Designing a Minibinder Against an Actinomycete Calcium-Binding Protein

The target is a calcium-binding protein from Actinomycetes, or possibly one domain of it: MRAGDEVLVGDWDGDGIDTLGVRRGNTLFLRNSHAGGTADVTFNYGRVGDEILIGDWDGNGTDTLGVRRGNTLFLRNSHAGGTADVTFNYGRVGDEILIGDWDGNGIDTVTVRRGSVFYVIDALVGGNADTEFAYGRVGDDAFAGDFDGDGADTFALRRGNQFFIKNSLSGGPADSTVVYGRASDRPLIGDWDGDGIDTPGVNRAG

The starting design is an 80-residue minibinder: MEKITKELLEEARKIIESGSEDMAEKVLELLEKNGIKLLSEAFEFLKKLKKSNKNQPHFLIDAVFAYLAYKAFIREFFDQ

Structure prediction before any mutation:
Amino acid sequence: MRAGDEVLVGDWDGDGIDTLGVRRGNTLFLRNSHAGGTADVTFNYGRVGDEILIGDWDGNGTDTLGVRRGNTLFLRNSHAGGTADVTFNYGRVGDEILIGDWDGNGIDTVTVRRGSVFYVIDALVGGNADTEFAYGRVGDDAFAGDFDGDGADTFALRRGNQFFIKNSLSGGPADSTVVYGRASDRPLIGDWDGDGIDTPGVNRAG
Amino acid sequence: MEKITKELLEEARKIIESGSEDMAEKVLELLEKNGIKLLSEAFEFLKKLKKSNKNQPHFLIDAVFAYLAYKAFIREFFDQ
Repeated sequence: MRAGDEVLVGDWDGDGIDTLGVRRGNTLFLRNSHAGGTADVTFNYGRVGDEILIGDWDGNGTDTLGVRRGNTLFLRNSHAGGTADVTFNYGRVGDEILIGDWDGNGIDTVTVRRGSVFYVIDALVGGNADTEFAYGRVGDDAFAGDFDGDGADTFALRRGNQFFIKNSLSGGPADSTVVYGRASDRPLIGDWDGDGIDTPGVNRAG
Repeated sequence: MEKITKELLEEARKIIESGSEDMAEKVLELLEKNGIKLLSEAFEFLKKLKKSNKNQPHFLIDAVFAYLAYKAFIREFFDQ
């Protein structure tokens, strides 16, 4: 890892197990297994400074890349550079973006978070949110995942070293709370063993 | 397999339940001391640990999975 590298998590080969990758500048280095070694796939996509997006945009079981620039999303359905396969606008410049399969149909879509309010869409098109709710506090870190294994993604919050996990697209109290790691750790969410349940890991310099 | 014993599973469970911020490192050390040194063996151990705890949240066991995956990736990718 070099300074400025971004760690990526996704199911690059469609086997149901999330593995790691690195973004360095606009170059992507993906590994299809937890074993070390050289990247299995290397390609360029987007521009240096774009916000990277990871998801299964076409429902084929494989996570691929996209970039967010301003409030425009440019999504690719393969591990290769080139013209976006899907392009649309959603939210406002400066909104936080979260990716997940909110309705459980196998296609990842977008939520924007503004303050403590989540604006969820169930299709890769712009427009009004399909589901809108407030959860947590402004300043919490938010993460998407399928934390109960039901096939639909929801949100967890991290505040300090606590995770507040919600199993529905709604506000109110967390369904479970877990303490893990140090407040300064950065979580990585994924289904690391292929059991259909996403869990936070932590990114800590070794 | 004789490496993965009921006693080793219980010892790992105690480390995980301790809530230590270093629990993942401690589990890795425990496995290494008991001859579980390959990443594939460690993942198999953690899968067995999850199965032996069907009625409990597996969040922390999965956090050990993520830690092992992350450390293995960083070591190998950095050395490329």

The site combines strands and loops of the target. The binder's helix 4 lies across it, with Phe59 and Leu60 near target Val178 and Tyr180, and Phe73 and Phe77 near target Val22. The binder's helix 3 reaches target His34, Asp193 and Asp195, while an acidic binder loop faces target Arg182 and Arg204.

All structures and binding effects here are computed, not measured. Each step mutates the parent sequence, the best design so far, and its mutations are carried forward only if predicted binding improves.

1. The short version for E21P: likely no change in predicted binding. In the binder's loop, Glu21 forms a salt bridge with target Arg182. Proline gives this up but rests against target Gly181 and keeps the backbone hydrogen bond to Arg204, which suggests that the salt bridge is dispensable.

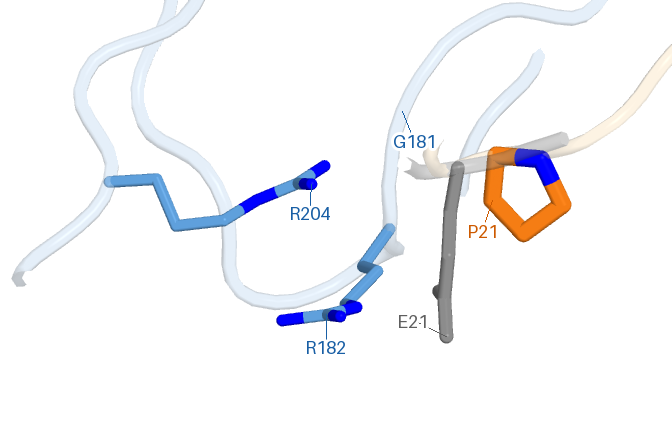
E21P near target Gly181, Arg182 and Arg204, with the old side chain gray, the new one orange and target residues blue. In every panel, a dashed line is a polar contact in that particular model; the text counts only contacts that most of the models share.

2. When you put F65Y and Y70S into helix 4, predicted affinity falls. Binder Phe65 lies against target Asp193, while Tyr70 covers target Val7, Leu20 and Leu188 and hydrogen-bonds to Asn203. Serine is probably too small to fill that space, but the variant has no reliable pose, and the two effects cannot be separated.

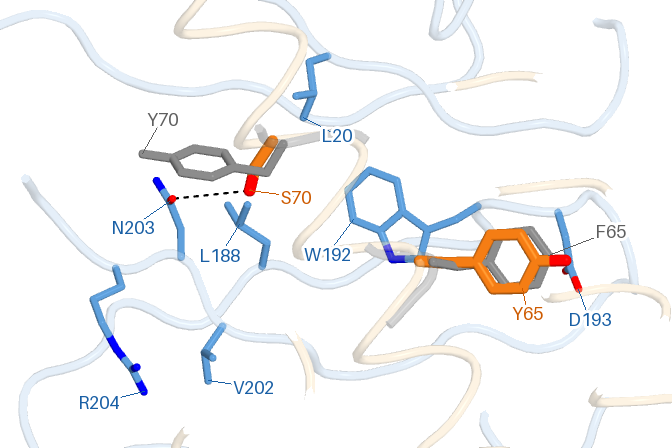
Y70S and F65Y near target Leu20, Leu188, Asp193 and Asn203.

3. E21I with L60I weakens predicted binding. The pair removes the loop's Glu21 salt bridge and reshapes the helix 4 side chain that meets target Val178 and Tyr180. Since step 1 tolerates losing that bridge, the helix's lower preference for β-branched isoleucine may matter, although no dependable complex emerges to show the cause.

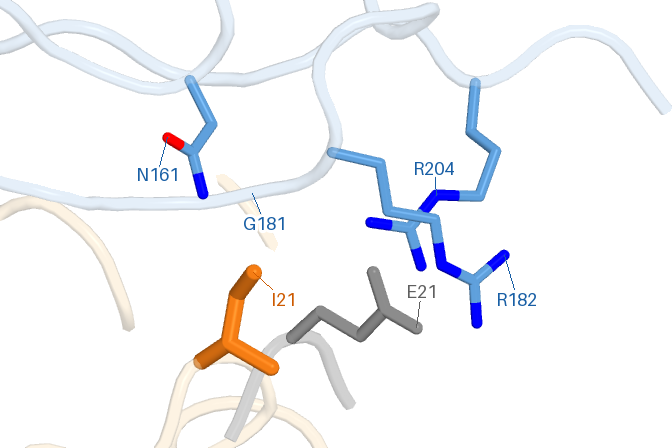
E21I near target Gly181, Arg182 and Arg204.

4. For M23Q with E76D, the prediction is little change. Gln23 in the binder's helix 2 touches target Tyr180, as methionine does. In helix 4, the shorter Asp76 still reaches target Gly36 but no longer Gly37. Both replacements apparently preserve enough of the original fit.

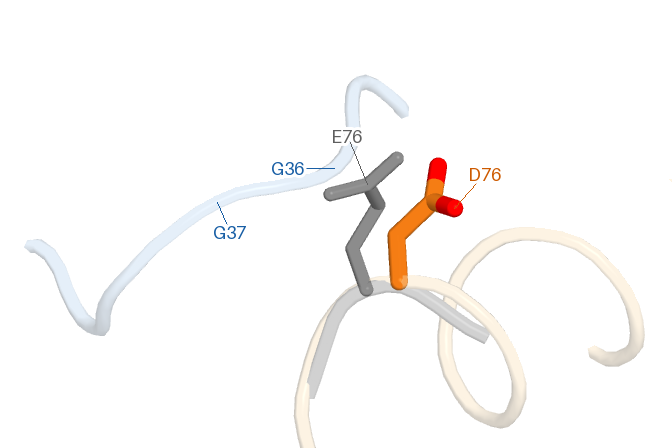
E76D beside target Gly36 and Gly37.

5. With F43S and A72H in the binder, predicted affinity drops. Phe43 in helix 3 packs against target His34, which Ala72 in helix 4 only grazes. Losing one ring and adding another could both disturb this region, but the placement of the variant is too uncertain to tell.

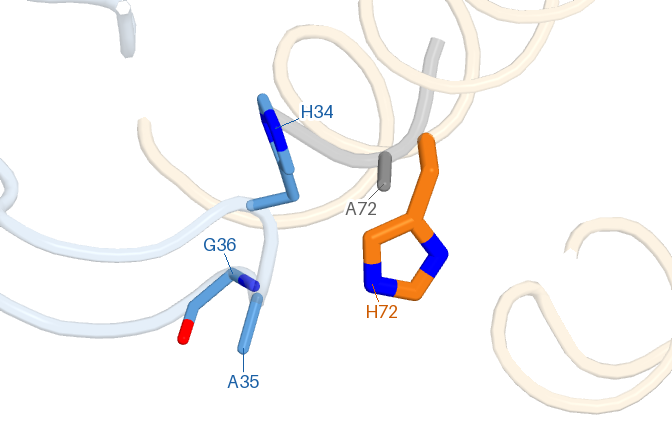
A72H near target His34, Ala35 and Gly36.

6. K71R with F77Y has essentially no effect on predicted binding. Position 71 in helix 4 goes from brushing target Gly206 to making no stable contact. Binder Tyr77 keeps phenylalanine's contact with target Val22 but loses those with Arg24 and Phe29, so an aromatic ring on Val22 may be sufficient here.

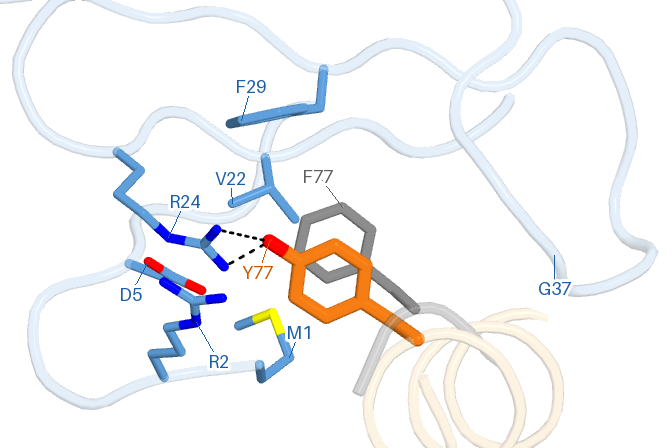
F77Y near target Val22, Arg24 and Phe29.

7. The short version for L46Y with L60Q: likely better binding in the model. Leu46 in helix 3 has no lasting contact with the target, whereas tyrosine reaches target Trp192 and Asp193 and hydrogen-bonds to the latter. A ring bearing a hydroxyl suits this aromatic and acidic pair. Binder Ser40 also gains a backbone hydrogen bond with target His34. Gln60, meanwhile, gives up leucine's packing on target Val178 and Tyr180. Tyr46 is thus the more plausible source of the gain, though it is not tested alone. Both mutations enter the parent sequence.

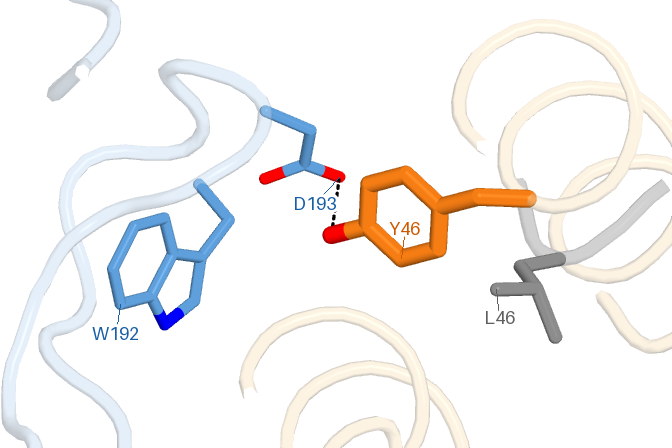
L46Y beside target Trp192 and Asp193.

8. Put Y46L and A63F into the binder, and predicted affinity falls. Returning to leucine erases the contacts with target Trp192 and Asp193. In helix 4, Phe63 extends beyond target Tyr180 to Gly181, Gly201 and Val202, but binder Asp22 loses its salt bridge to target Arg204. The larger side chain either fails to compensate for the missing tyrosine or brings a cost of its own.

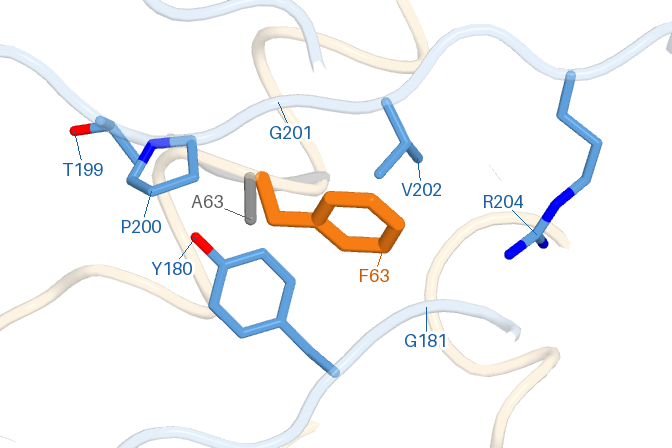
A63F among target Tyr180, Gly181, Gly201 and Val202.

9. Y46K with F59L greatly weakens predicted binding, and no credible pose remains. Lysine might seem a good partner for target Asp193, but it lacks tyrosine's flat surface for Trp192. Leucine also replaces the helix 4 ring lying on target Val178, Tyr180, Thr199 and Pro200. Either loss could contribute.

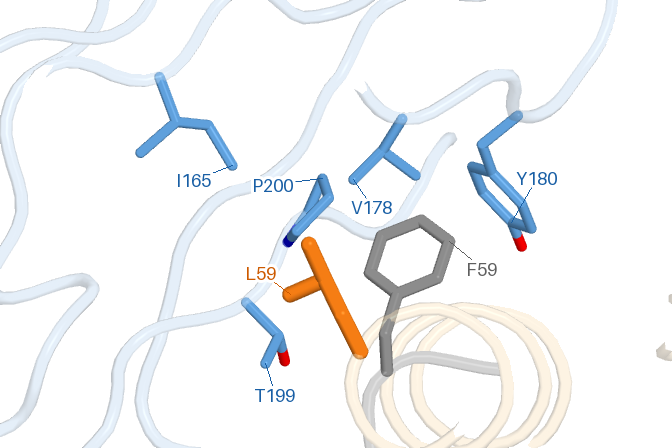
F59L near target Val178, Tyr180, Thr199 and Pro200.

10. For Y46M with F59Y, the prediction is much worse binding. Binder Met46 makes no persistent target contact, and the backbone bond between binder Ser40 and target His34 disappears. Binder Tyr59 keeps target Val178 and Pro200 and gains Ile165, but leaves Tyr180 and Thr199. Its hydroxyl may fit poorly in this largely nonpolar patch, although losing Tyr46 could also explain the decline.

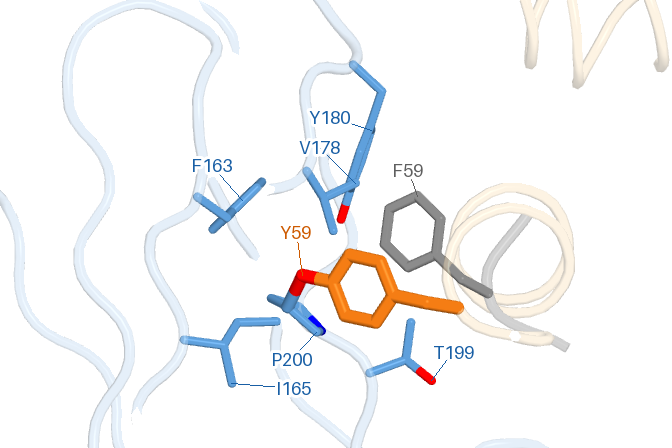
F59Y near target Ile165, Val178, Tyr180 and Pro200.

11. When you introduce F59M and F78I, predicted affinity declines. Binder Met59 retains only target Val178 and Pro200. Near the end of helix 4, Phe78 spans target Met1, Val22 and Arg24, whereas isoleucine reaches only Val22. Packing shrinks at both ends of the helix, and either change may be responsible.

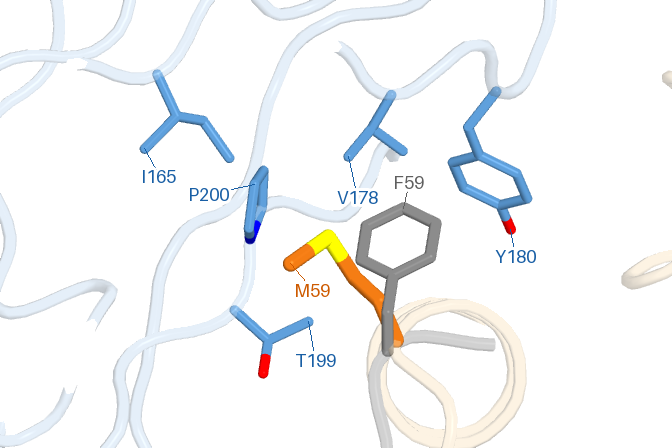
F59M near target Val178, Tyr180, Thr199 and Pro200.

12. F43K with V64I sharply weakens predicted binding, leaving no trustworthy pose. Val64 in helix 4 hardly touches target Tyr180, while binder Phe43 packs against target His34. As in step 5, a polar replacement for Phe43 accompanies a loss. This suggests that the ring matters, though neither step isolates it.

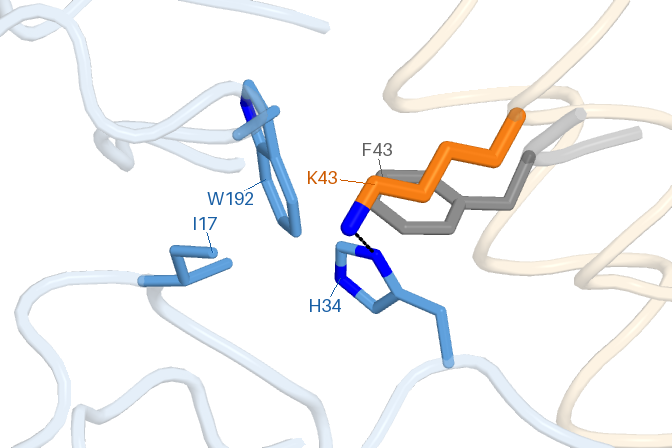
F43K near target Ile17, His34 and Trp192.

13. The short version for K71E with F78E: likely better binding in the model. Binder Lys71, which in this parent hydrogen-bonds to the backbone of target Arg204, becomes a glutamate that only skims that residue. Binder Glu78 gives up target Val22 and Arg24 but stays against Met1 and hydrogen-bonds to its backbone. Added negative charge may suit the nearby target arginines, although neither glutamate forms a salt bridge. Both mutations join the parent sequence.

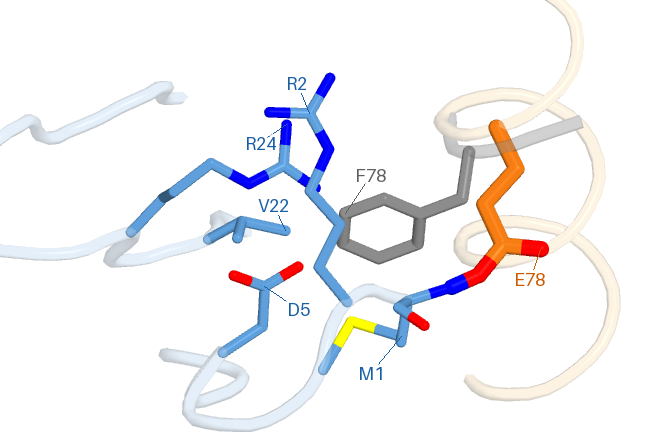
F78E near target Met1, Val22 and Arg24.

14. With A69F and F77L in helix 4, predicted affinity falls steeply. Binder Ala69 scarcely touches target Leu20, while phenylalanine packs on target His34. Binder Leu77 keeps only target Val22, and the distant binder Asp22 loses its salt bridges to target Arg182 and Arg204. Tyr77 has the same reduced contact in step 6 without penalty, so the cause may be the loss of aromatic shape at 77 or a shift forced by the bulk at 69.

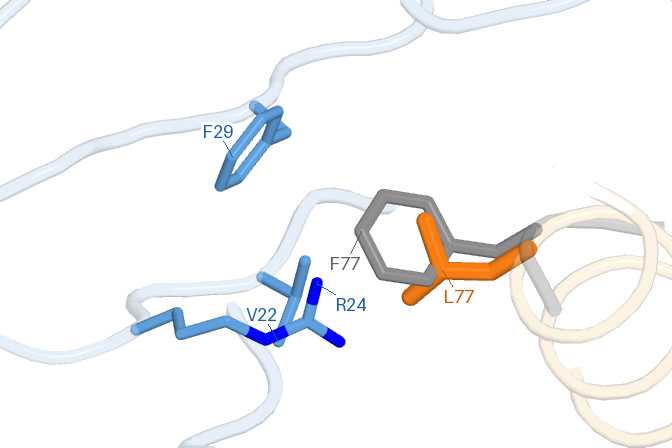
F77L near target Val22, Arg24 and Phe29.

15. E78L weakens predicted binding. Leucine packs on target Val22 and Phe29 and makes a backbone hydrogen bond with Gly37, but abandons Met1. Binder Glu21 also loses its salt bridge to target Arg182. This single mutation shows that the model prefers glutamate to leucine at 78, perhaps because a hydrogen-bond acceptor serves this edge of the site better than extra nonpolar contact.

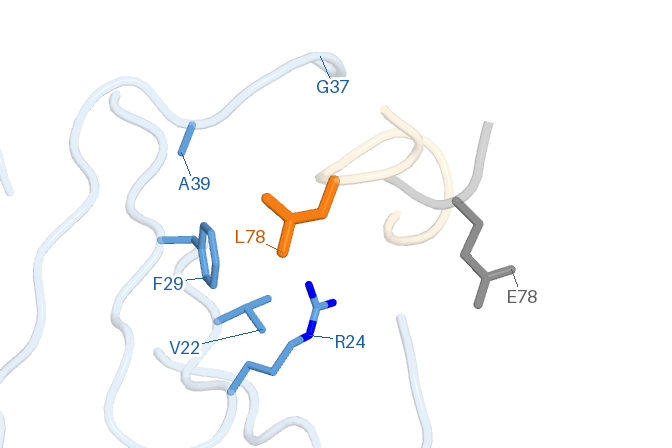
E78L near target Val22, Phe29 and Gly37, with the old binder laid onto the new pose.

16. For Q60F, the prediction is better binding. Binder Gln60 makes only glancing contact with target Val178, whereas phenylalanine packs against both Val178 and Tyr180. It restores the contacts given up in step 7, and its ring probably suits these nonpolar and aromatic surfaces better than an amide does. The gain belongs to this mutation alone, and Phe60 enters the parent sequence.

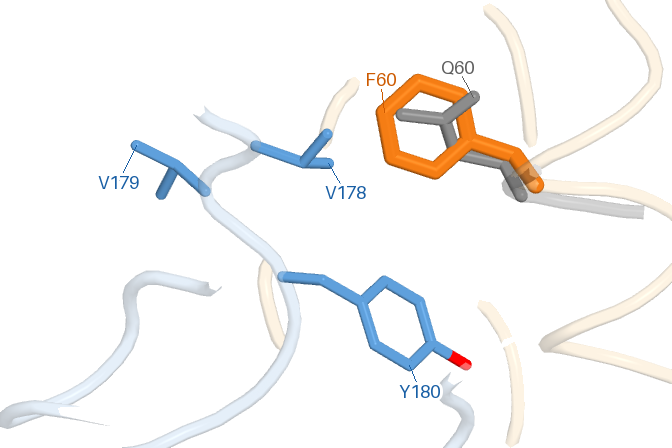
Q60F beside target Val178, Val179 and Tyr180.

17. When you put D62N and F73V into helix 4, predicted affinity plummets. Asparagine should relieve repulsion from target Asp193 and Asp195, but it could alter binder Asp62's hydrogen bond to target Thr199. Valine removes the ring that covers target Leu20, Gly21, Val22 and Arg31, where the lack of a glycine side chain leaves room for a large partner. That lost packing is a plausible cause, but without a well-defined pose it remains an inference.

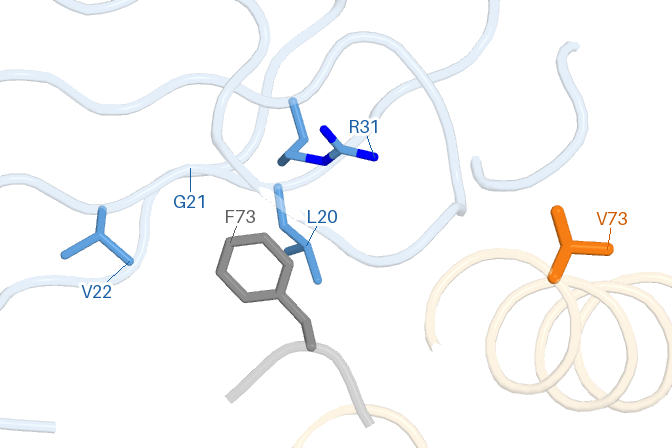
F73V near target Leu20, Gly21, Val22 and Arg31, with the variant laid onto the earlier design's pose.

18. A24L with F59I leaves predicted binding about the same. Position 24 in helix 2 stays peripheral, brushing target Gly181 and Val202 in place of Tyr180. Binder Ile59 retains target Val178 and Pro200, as Met59 does in step 11. At target Arg182, binder Glu25 takes over the salt bridge from Glu21. A ring at 59 therefore seems unnecessary in this setting, possibly because binder Phe60 now covers target Tyr180. The parent sequence is retained.

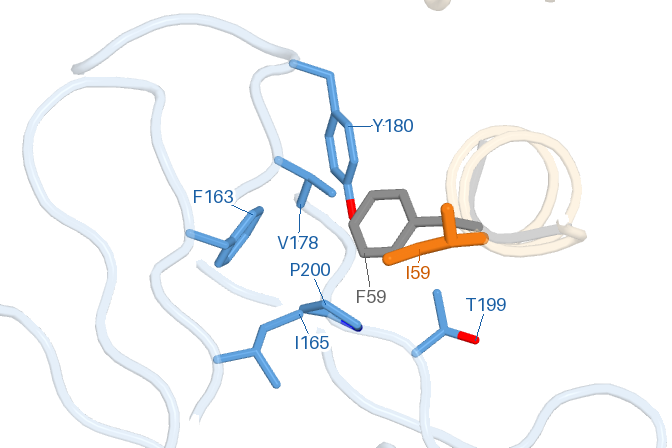
F59I near target Val178, Tyr180, Thr199 and Pro200.

The best design comes from step 16. It differs from the start by L46Y, L60F, K71E and F78E, has a confidently modelled interface and is predicted to bind far better: MEKITKELLEEARKIIESGSEDMAEKVLELLEKNGIKLLSEAFEFYKKLKKSNKNQPHFFIDAVFAYLAYEAFIREFEDQ

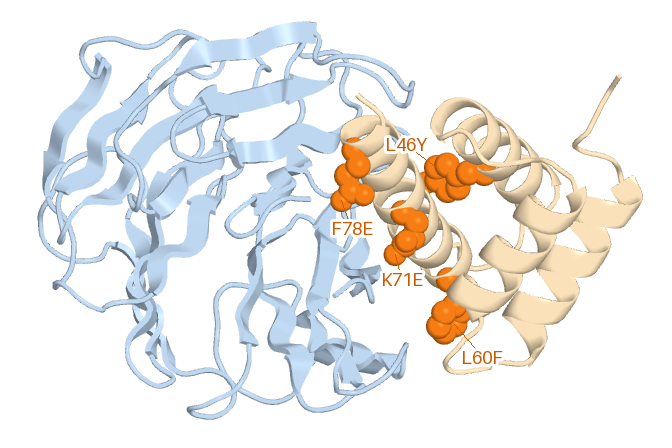
The final complex, with the target pale blue, the binder pale orange and side chains that differ from the start shown as orange spheres.

For this target, the predictions favor aromatic packing along the binder's helix 4, supported by helix 3. Phe60 on target Val178 and Tyr180, and Glu78 at target Met1, have the clearest support, each from a single-mutation comparison. Evidence from paired mutations favors binder Tyr46 against target Trp192 and Asp193, Phe43 against His34, Tyr70 over Val7 and Leu188, and Phe73 over Leu20, Gly21 and Val22. Position 77 appears to accept phenylalanine or tyrosine, and position 59 phenylalanine or, alongside Phe60 and Leu24, isoleucine.

Around this core, the favored design sets acidic binder residues 21, 22 and 25 against target Arg182 and Arg204, and binder Lys50 against target Asp193 and Asp195. Glu71 is retained, though its own contribution is unknown. The predictions argue against removing the rings at 43, 46, 70 and 73, against glutamine at 60 and against leucine at 78. They also suggest caution with bulky replacements for the alanines at 63, 69 and 72, since a larger side chain does not necessarily improve the fit.